# Designing a minibinder against a response regulatory domain-containing protein

The target was a response regulatory domain-containing protein from unclassified Gemmatimonadota.

Target sequence, possibly one domain of the protein: MRSSSKNVNPGSVARPQLGALRASDSGGIRGSVTSSQAKRYWGTQRVARVCQVSPATVANWIDQGHLKGHRTPTGRRRVEAADLVEFLKVHEMAVPSDLRSENGTMMVVVVEDDVGYLEALLRTLERADLDIDVVETTNGVDALLEIGRVRPTVILLDYSLPDLNARQVLERLLEPGRKLDAEVIVVTGGVRDDEAASLRKLGVKTIVNKADGISAVVEALRQALQRRKAA

Starting binder: NKLKRKLKKKVRKALRKLSKKNKGKAKHKDYFKVLMKQIRKLWKENKGNKDKKKIQRAVRAAQKLFDTEVKKIEKKR

Folding the sequences together gives this model.
């Protein structure tokens, strides 16, 4: 169990965690290898909702061998998340972000060029025992590539990046016609009122000042994850 | 019933076209890709249709037709 209640953290109960995993990575290497790798299985109703068909149609796909699946001892059909992702890709269907994460772990992309700050943030996230998989990046171009690849649930975006400024990144993420089902949290060392207004015009709902400490960033992320679980 | 008939007709036509093109040698998974293409087109054409169960019933009928038609094609091989 990776999720923990807000009231019992930090340090109350440690699962076999992602340890030195993603927190020690630099340059965008994923730390998902240290996440719990318990396989995640979907029933036909959930698969049907994703594929926009009836559960009976999903059952037929499984019975005919088009979608790899198995039966539980009570005879219920189950599909491993990885097999569903492959099926969706082969048939050019959208892969929802919660399916993209291994075993239902929510994906978070962190964009921060200050390696010291990034390391401290990742260490704090690890101690917070959030049920997330983190992909870290240190510039705007890599951020866009990783966001497209992993389709994260939440993006922690530093405003000051060395190549693209955060406005340019946000404009591409929020373009009309692109469906980005991720919440963006902007993290900044300071922002003028006009800059904050500009970010809010782009649809950013959460702006966190680095001066308020890393714990404020982690709390904003926790709240965003809770909102996404409730949806 | 109109949506169901239209989808079934499109699927039957596409399956027979693939069978003729490959002289009956196409694999089962290739026929299934044809079915899935027609399902995606149906959803595109019916974007915003609030009666999702009607669309799902049409897809189920097309799936049954697919099963029958492919069995006929594979039996002739």
């Amino acid at each position: 169990m990776r999720s923990s209640s807000k009231n019992v953290n930090p340090g109350s109960v440690a699962r076999p965690q992602l340890g030195a995993l993603r927190a020690s990575d630099s340059g965008g290497i994923r730390g998902s290898v240290t996440s719990s790798q318990a396989k995640r299985y979907w029933g036909t109703q959930r698969v049907a909702r994703v594929c926009q068909v009836s559960p009976a149609t999903v059952a037929n796909w499984i019975d005919q061998g088009h979608l790899k699946g198995h039966r539980t001892p009570t005879g219920r059909r189950r599909v491993e998340a990885a097999d569903l992702v492959e099926f969706l890709k082969v048939h050019e269907m959208a892969v929802p972000s919660d399916l993209r994460s291994e075993n239902g772990t929510m994906m978070v992309v962190v964009v921060e060029d200050d390696v010291g700050y990034l390391e401290a943030l990742l260490r704090t996230l690890e101690r917070a025992d959030l049920d997330i998989d983190v992909v870290e990046t240190t510039n705007g171009v890599d951020a866009l590539l990783e966001i497209g690849r992993v389709r994260p649930t939440v993006i922690l975006l530093d405003y000051s990046l060395p190549d693209l400024n955060a406005r340019q990144v946000l404009e591409r993420l929020l373009e009309p016609g692109r469906k980005l089902d991720a919440e963006v949290i902007v993290v900044t060392g300071g922002v003028r009122d006009d800059e904050a207004a500009s970010l809010r015009k782009l649809g950013v709902k959460t702006i966190v000042n680095k001066a308020d400490g890393i714990s404020a960033v982690v709390e904003a992320l926790r709240q965003a994850l809770q909102r996404r679980k409730a949806a | 019933n109109k949506l169901k008939r239209k989808l079934k007709k499109k699927v039957r036509k596409a399956l027979r076209k693939l069978s003729k093109k490959n002289k009956g040698k196409a694999k089962h998974k290739d026929y299934f890709k044809v079915l899935m293409k027609q399902i995606r087109k149906l959803w595109k054409e019916n974007k915003g249709n609030k009666d999702k169960k009607k669309i799902q019933r049409a897809v189920r009928a097309a799936q049954k037709l697919f099963d029958t038609e492919v069995k006929k094609i594979e039996k002739k091989r």

All binding outcomes here were computed from structures that were themselves predicted, not measured.

## The target's aromatic patch and its surroundings

The first mutant was H28Q/F32Y/V59I. On binder helix 2, H28 had hydrogen-bonded to target H66, and F32 had nestled against target W61, H66, F87 and H91. On helix 3, V59 had touched target V53. The mutant was expected to be a far weaker binder than the starting design, which served as the reference. It could not be placed reliably on the target, so no single edit could be blamed.

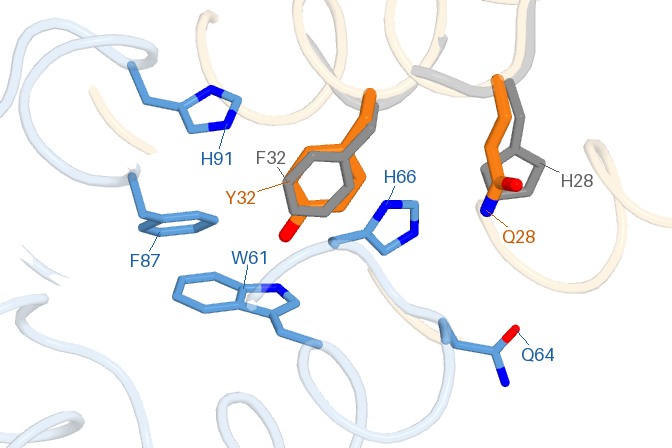
Binder edits F32Y and H28Q are overlaid on the reference pose, with old side chains gray, new ones orange, and target W61, Q64, H66, F87 and H91 blue. The close-ups each come from a single predicted structure, whose polar contacts are dashed; a bond that most other predictions lack is treated as absent in the text.

R60M replaced a helix 3 arginine that only grazed target S54, A56 and T57. Predicted binding was about the same, and the reference stayed. Methionine grazed the same residues, suggesting that the positive charge had added little.

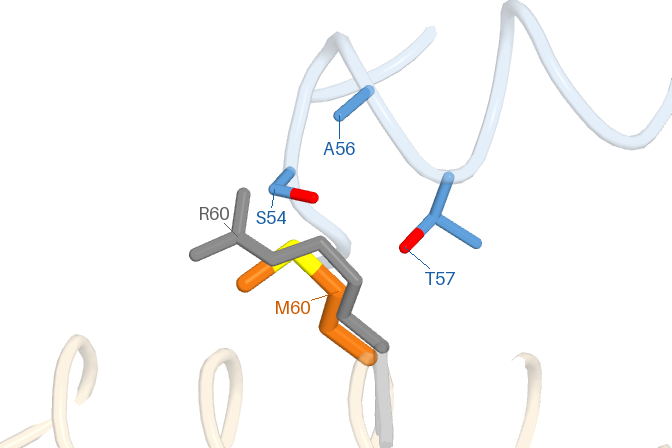
Binder edit R60M is shown beside target S54, A56 and T57.

M36L/R60K altered that arginine along with M36 on helix 2, which lay against target W61, F87 and H91. This pair was expected to make a weaker binder. No dependable pose emerged, though branched leucine may have fitted the aromatic patch less well than flexible methionine.

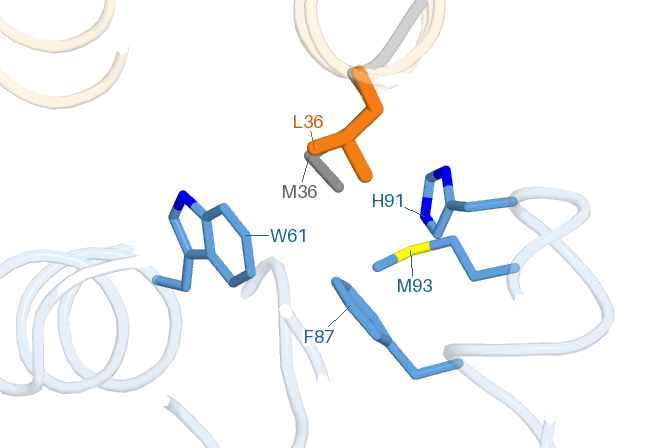
Binder edit M36L appears with target W61, F87, H91 and M93.

## Polar contacts from target Q52 to H66

In W43R/K47A/K53A, the helix 2 tryptophan had rested on target Q52 and hydrogen-bonded to its backbone. Binder K47, in a loop, and K53, on helix 3, had no lasting contacts. The prediction was again for a weaker binder. R43 still touched and bonded to target Q52, though no longer through the backbone, and binder Q63 lost its bond to target N60. Either loss may have mattered, as may the removal of the lysines.

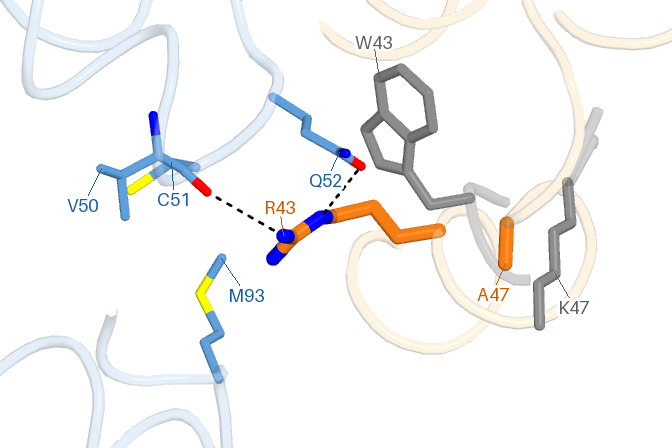
Binder edits W43R and K47A are shown with target V50, C51, Q52 and M93.

Q63M changed a helix 3 glutamine that hydrogen-bonded to target N60 and W61. The mutant was expected to be a much weaker binder, and its placement was uncertain. Methionine is similar in size but lacks the amide, which pointed to the importance of those bonds.

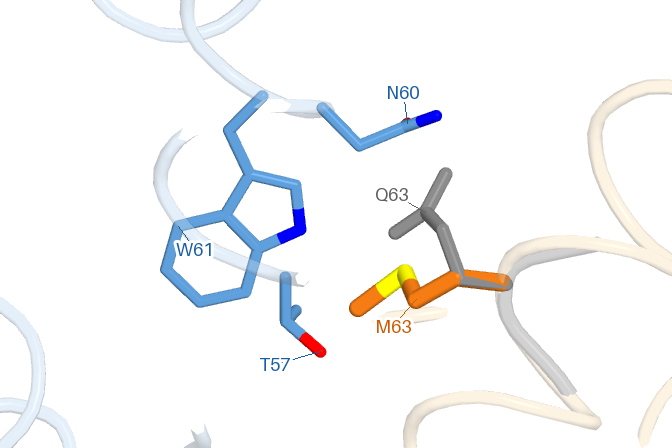
Binder edit Q63M is overlaid on the reference pose near target T57, N60 and W61.

Q63F exchanged the same glutamine for an aromatic ring. It too was expected to be a far weaker binder, with no reliable pose. Despite the neighboring target tryptophan, this site seemed to need a polar partner.

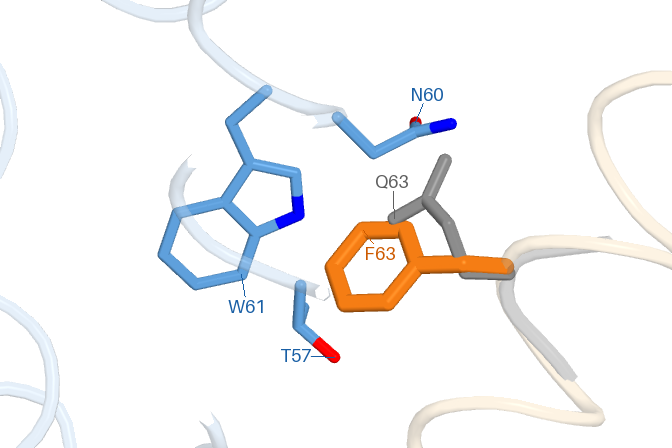
Binder edit Q63F is overlaid on the reference pose near target T57, N60 and W61.

H28K replaced the helix 2 histidine that touched and bonded to target H66. This single edit was expected to give a far stronger binder, and the mutant became the reference. K28 still lay against target H66 but now hydrogen-bonded to target Q64. Elsewhere, binder M36 gained contact with target M93, and binder R60 with target A56. Lysine's long carbon chain probably preserved the packing while its amine reached a new partner.

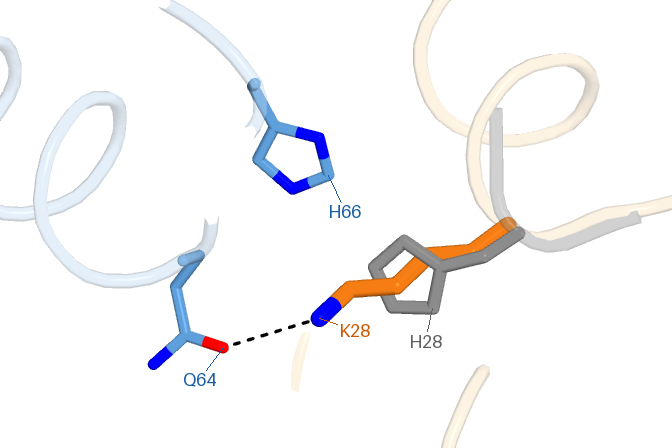
Binder edit H28K is shown with target Q64 and H66.

W43R/K52Q/Q63N changed the tryptophan on target Q52, a helix 3 lysine without steady contacts, and the glutamine bonded to target N60 and W61. A much weaker binder than the new reference was predicted. Yet R43 bonded to the backbone of target C51 and Q52, N63 kept the glutamine's bonds and touched target T57, and the binder's new Q52 brushed the target's Q52. These contacts did not explain the decline.

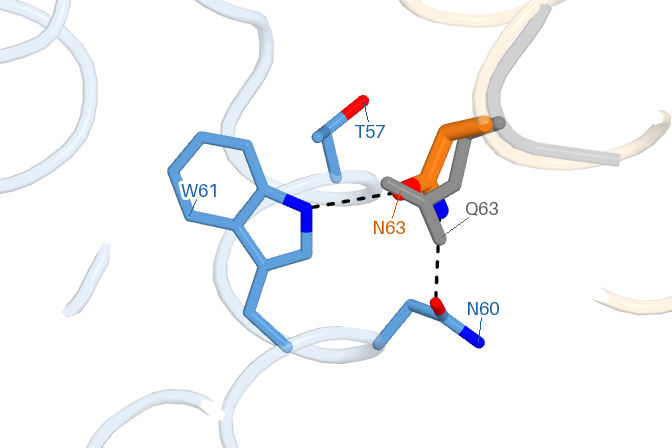
Binder edit Q63N appears beside target T57, N60 and W61.

## The surfaces around target H66 and S54

K28L/F32Q edited the lysine bonded to target Q64 and the phenylalanine in the aromatic patch. The result was expected to be a far weaker binder and had no trustworthy pose. Leucine's side chain cannot hydrogen-bond and glutamine has no ring to pack, so both edits were plausible causes.

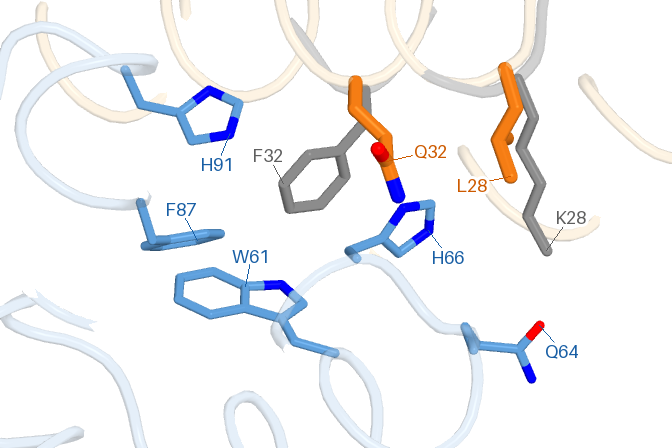
Binder edits F32Q and K28L are overlaid on the reference pose with target W61, Q64, H66, F87 and H91.

R60D/Q63N shortened two helix 3 side chains, the arginine resting on target A56 and the glutamine bonded to target N60 and W61. Expected to be a stronger binder, this mutant became the reference. D60 hydrogen-bonded to target T57 and to both the side chain and backbone of target S54. N63 lay against target T57 and W61, keeping only the bond to W61.

Binder Q56 also gained contact with target Q52, while M36 left target F87, V59 drew back from target V53, and W43 lost its backbone bond. A carboxylate suits hydroxyl and backbone NH donors, so D60 may have outweighed these losses, although it was not tested alone.

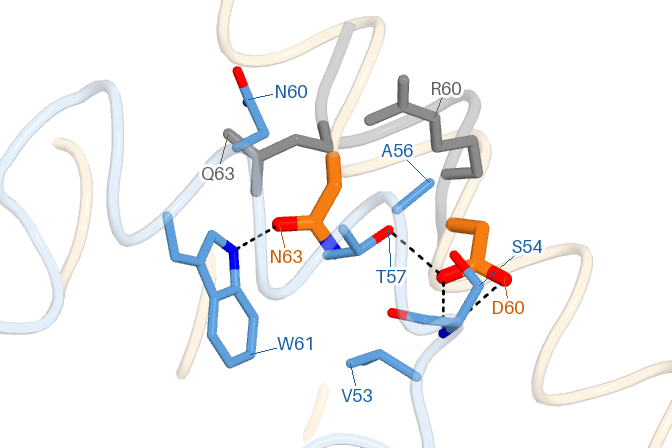
Binder edits R60D and Q63N are shown with target V53, S54, A56, T57, N60 and W61.

K28M/D60E changed the lysine bonded to target Q64 and the aspartate bonded to target S54 and T57. The expectation was a weaker binder. M28 kept the packing on target H66 without the bond to Q64, and E60 only skimmed its site. The earlier contacts of binder M36, W43 and V59 returned, while Q56 no longer packed against target Q52, nor N63 against target W61. The missing hydrogen bonds were the likely cost, with glutamate apparently too long to stand in for aspartate.

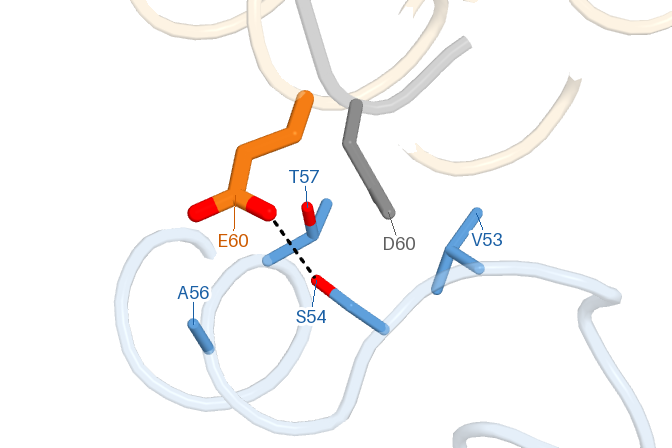
Binder edit D60E is shown near target V53, S54, A56 and T57.

## Helix 2, between target Q52 and the aromatic patch

L35F/W43R/K54E replaced the tryptophan resting on target Q52, along with binder L35 on helix 2 and K54 on helix 3, neither in steady contact. The mutant was expected to be a stronger binder and was carried forward as the reference. R43 hydrogen-bonded to the backbone of target C51 and Q52, F35 brushed target W61, and E54 made no lasting contact. Binder N63 regained its bond to target N60 but lost its packing against W61.

Arginine suits backbone carbonyls, but W43R had also appeared in two mutants predicted to be weaker. Any benefit from it therefore seemed to depend on the surrounding sequence.

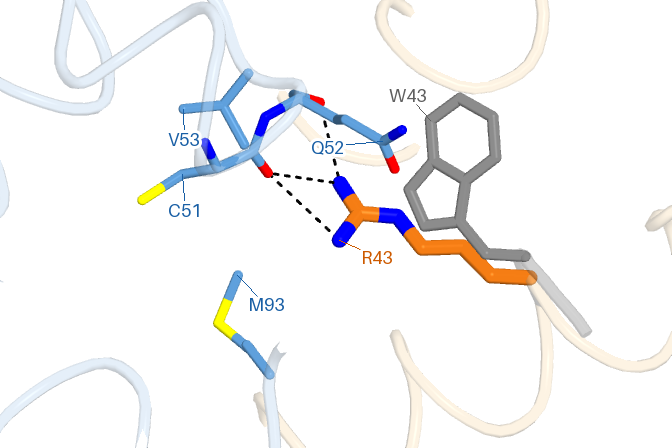
Binder edit W43R appears with target C51, Q52, V53 and M93.

F32L/R43Y/D60S altered the ring in the aromatic patch, the arginine on the target backbone, and the aspartate at target S54 and T57. A far weaker binder was expected, and no pose could be trusted. Disturbing three sites at once left the cause unresolved.

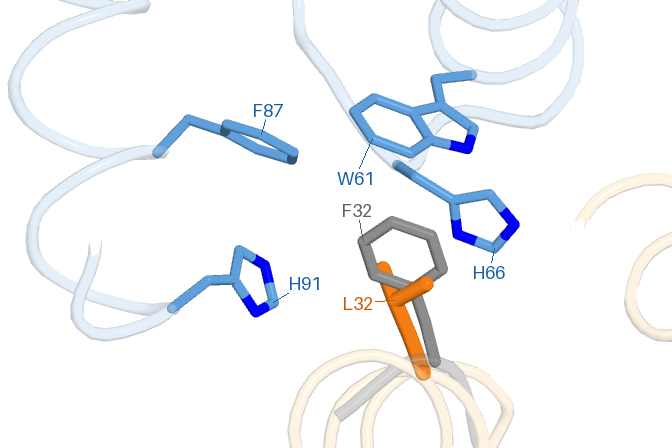
Binder edit F32L is overlaid on the reference pose among target W61, H66, F87 and H91.

R43Y/V59F placed rings where the arginine had bonded to target C51 and Q52 and the valine had grazed target V53. This mutant was expected to be a much weaker binder. Both rings touched target Q52, and F59 also met V53. Binder Q56 gained a bond to the backbone of target V53, and M36 traded target M93 for F87. The added packing may not have repaid the arginine's lost bonds, or the rings may have crowded the target loop.

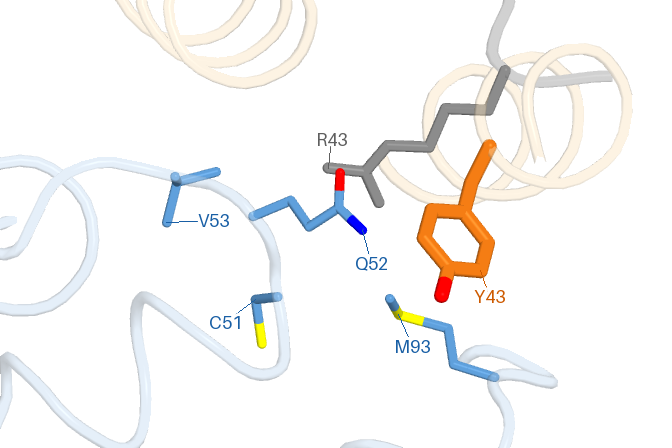
Binder edit R43Y is shown with target C51, Q52, V53 and M93.

K28L/F32N/D60S changed the binder's partners for target Q64, the aromatic patch, and target S54 and T57. The prediction was for a far weaker binder, with no settled placement. Lost hydrogen bonds and lost aromatic packing could both have contributed.

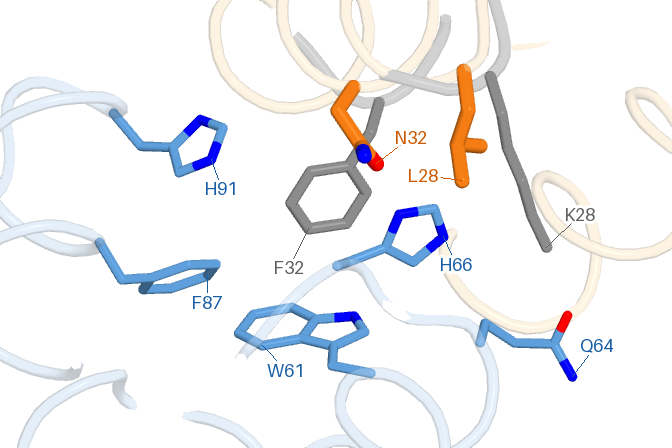
Binder edits F32N and K28L are overlaid on the reference pose with target W61, Q64, H66, F87 and H91.

## The whole interface

The best design carried H28K/L35F/W43R/K54E/R60D/Q63N. It was expected to be a far stronger binder than the start, and its interface was predicted with confidence.

Final binder: NKLKRKLKKKVRKALRKLSKKNKGKAKKKDYFKVFMKQIRKLRKENKGNKDKKEIQRAVDAANKLFDTEVKKIEKKR

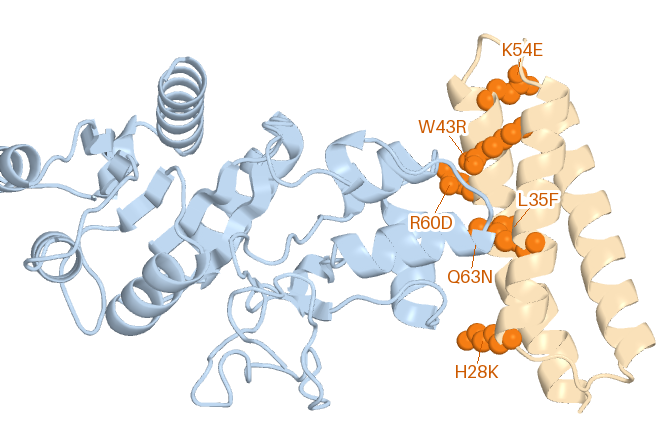
The final complex shows the target in pale blue and the binder in pale orange, with side chains that differ from the start as orange spheres.

On binder helix 2, the predictions favored lysine at 28 to reach target Q64 while lying against H66, the only gain traced to a single edit. They also favored keeping aromatic F32 and flexible M36 against the patch around target W61 and H91, although neither was edited alone. Binder R40, never varied, formed a salt bridge with target E92, and arginine at 43 suited the target backbone only in some sequence contexts.

On helix 3, the predictions favored short polar side chains together: aspartate at 60 for target S54 and T57, and asparagine at 63 for target N60 and W61. Unedited binder Q56 lay against target Q52 and V53, F66 touched target H66, and D67 bonded to target N60. The clearest thing to avoid was a hydrophobic residue at binder position 63. Combinations that replaced binder K28, F32 or D60, or introduced Y43 with F59, were also predicted to weaken binding.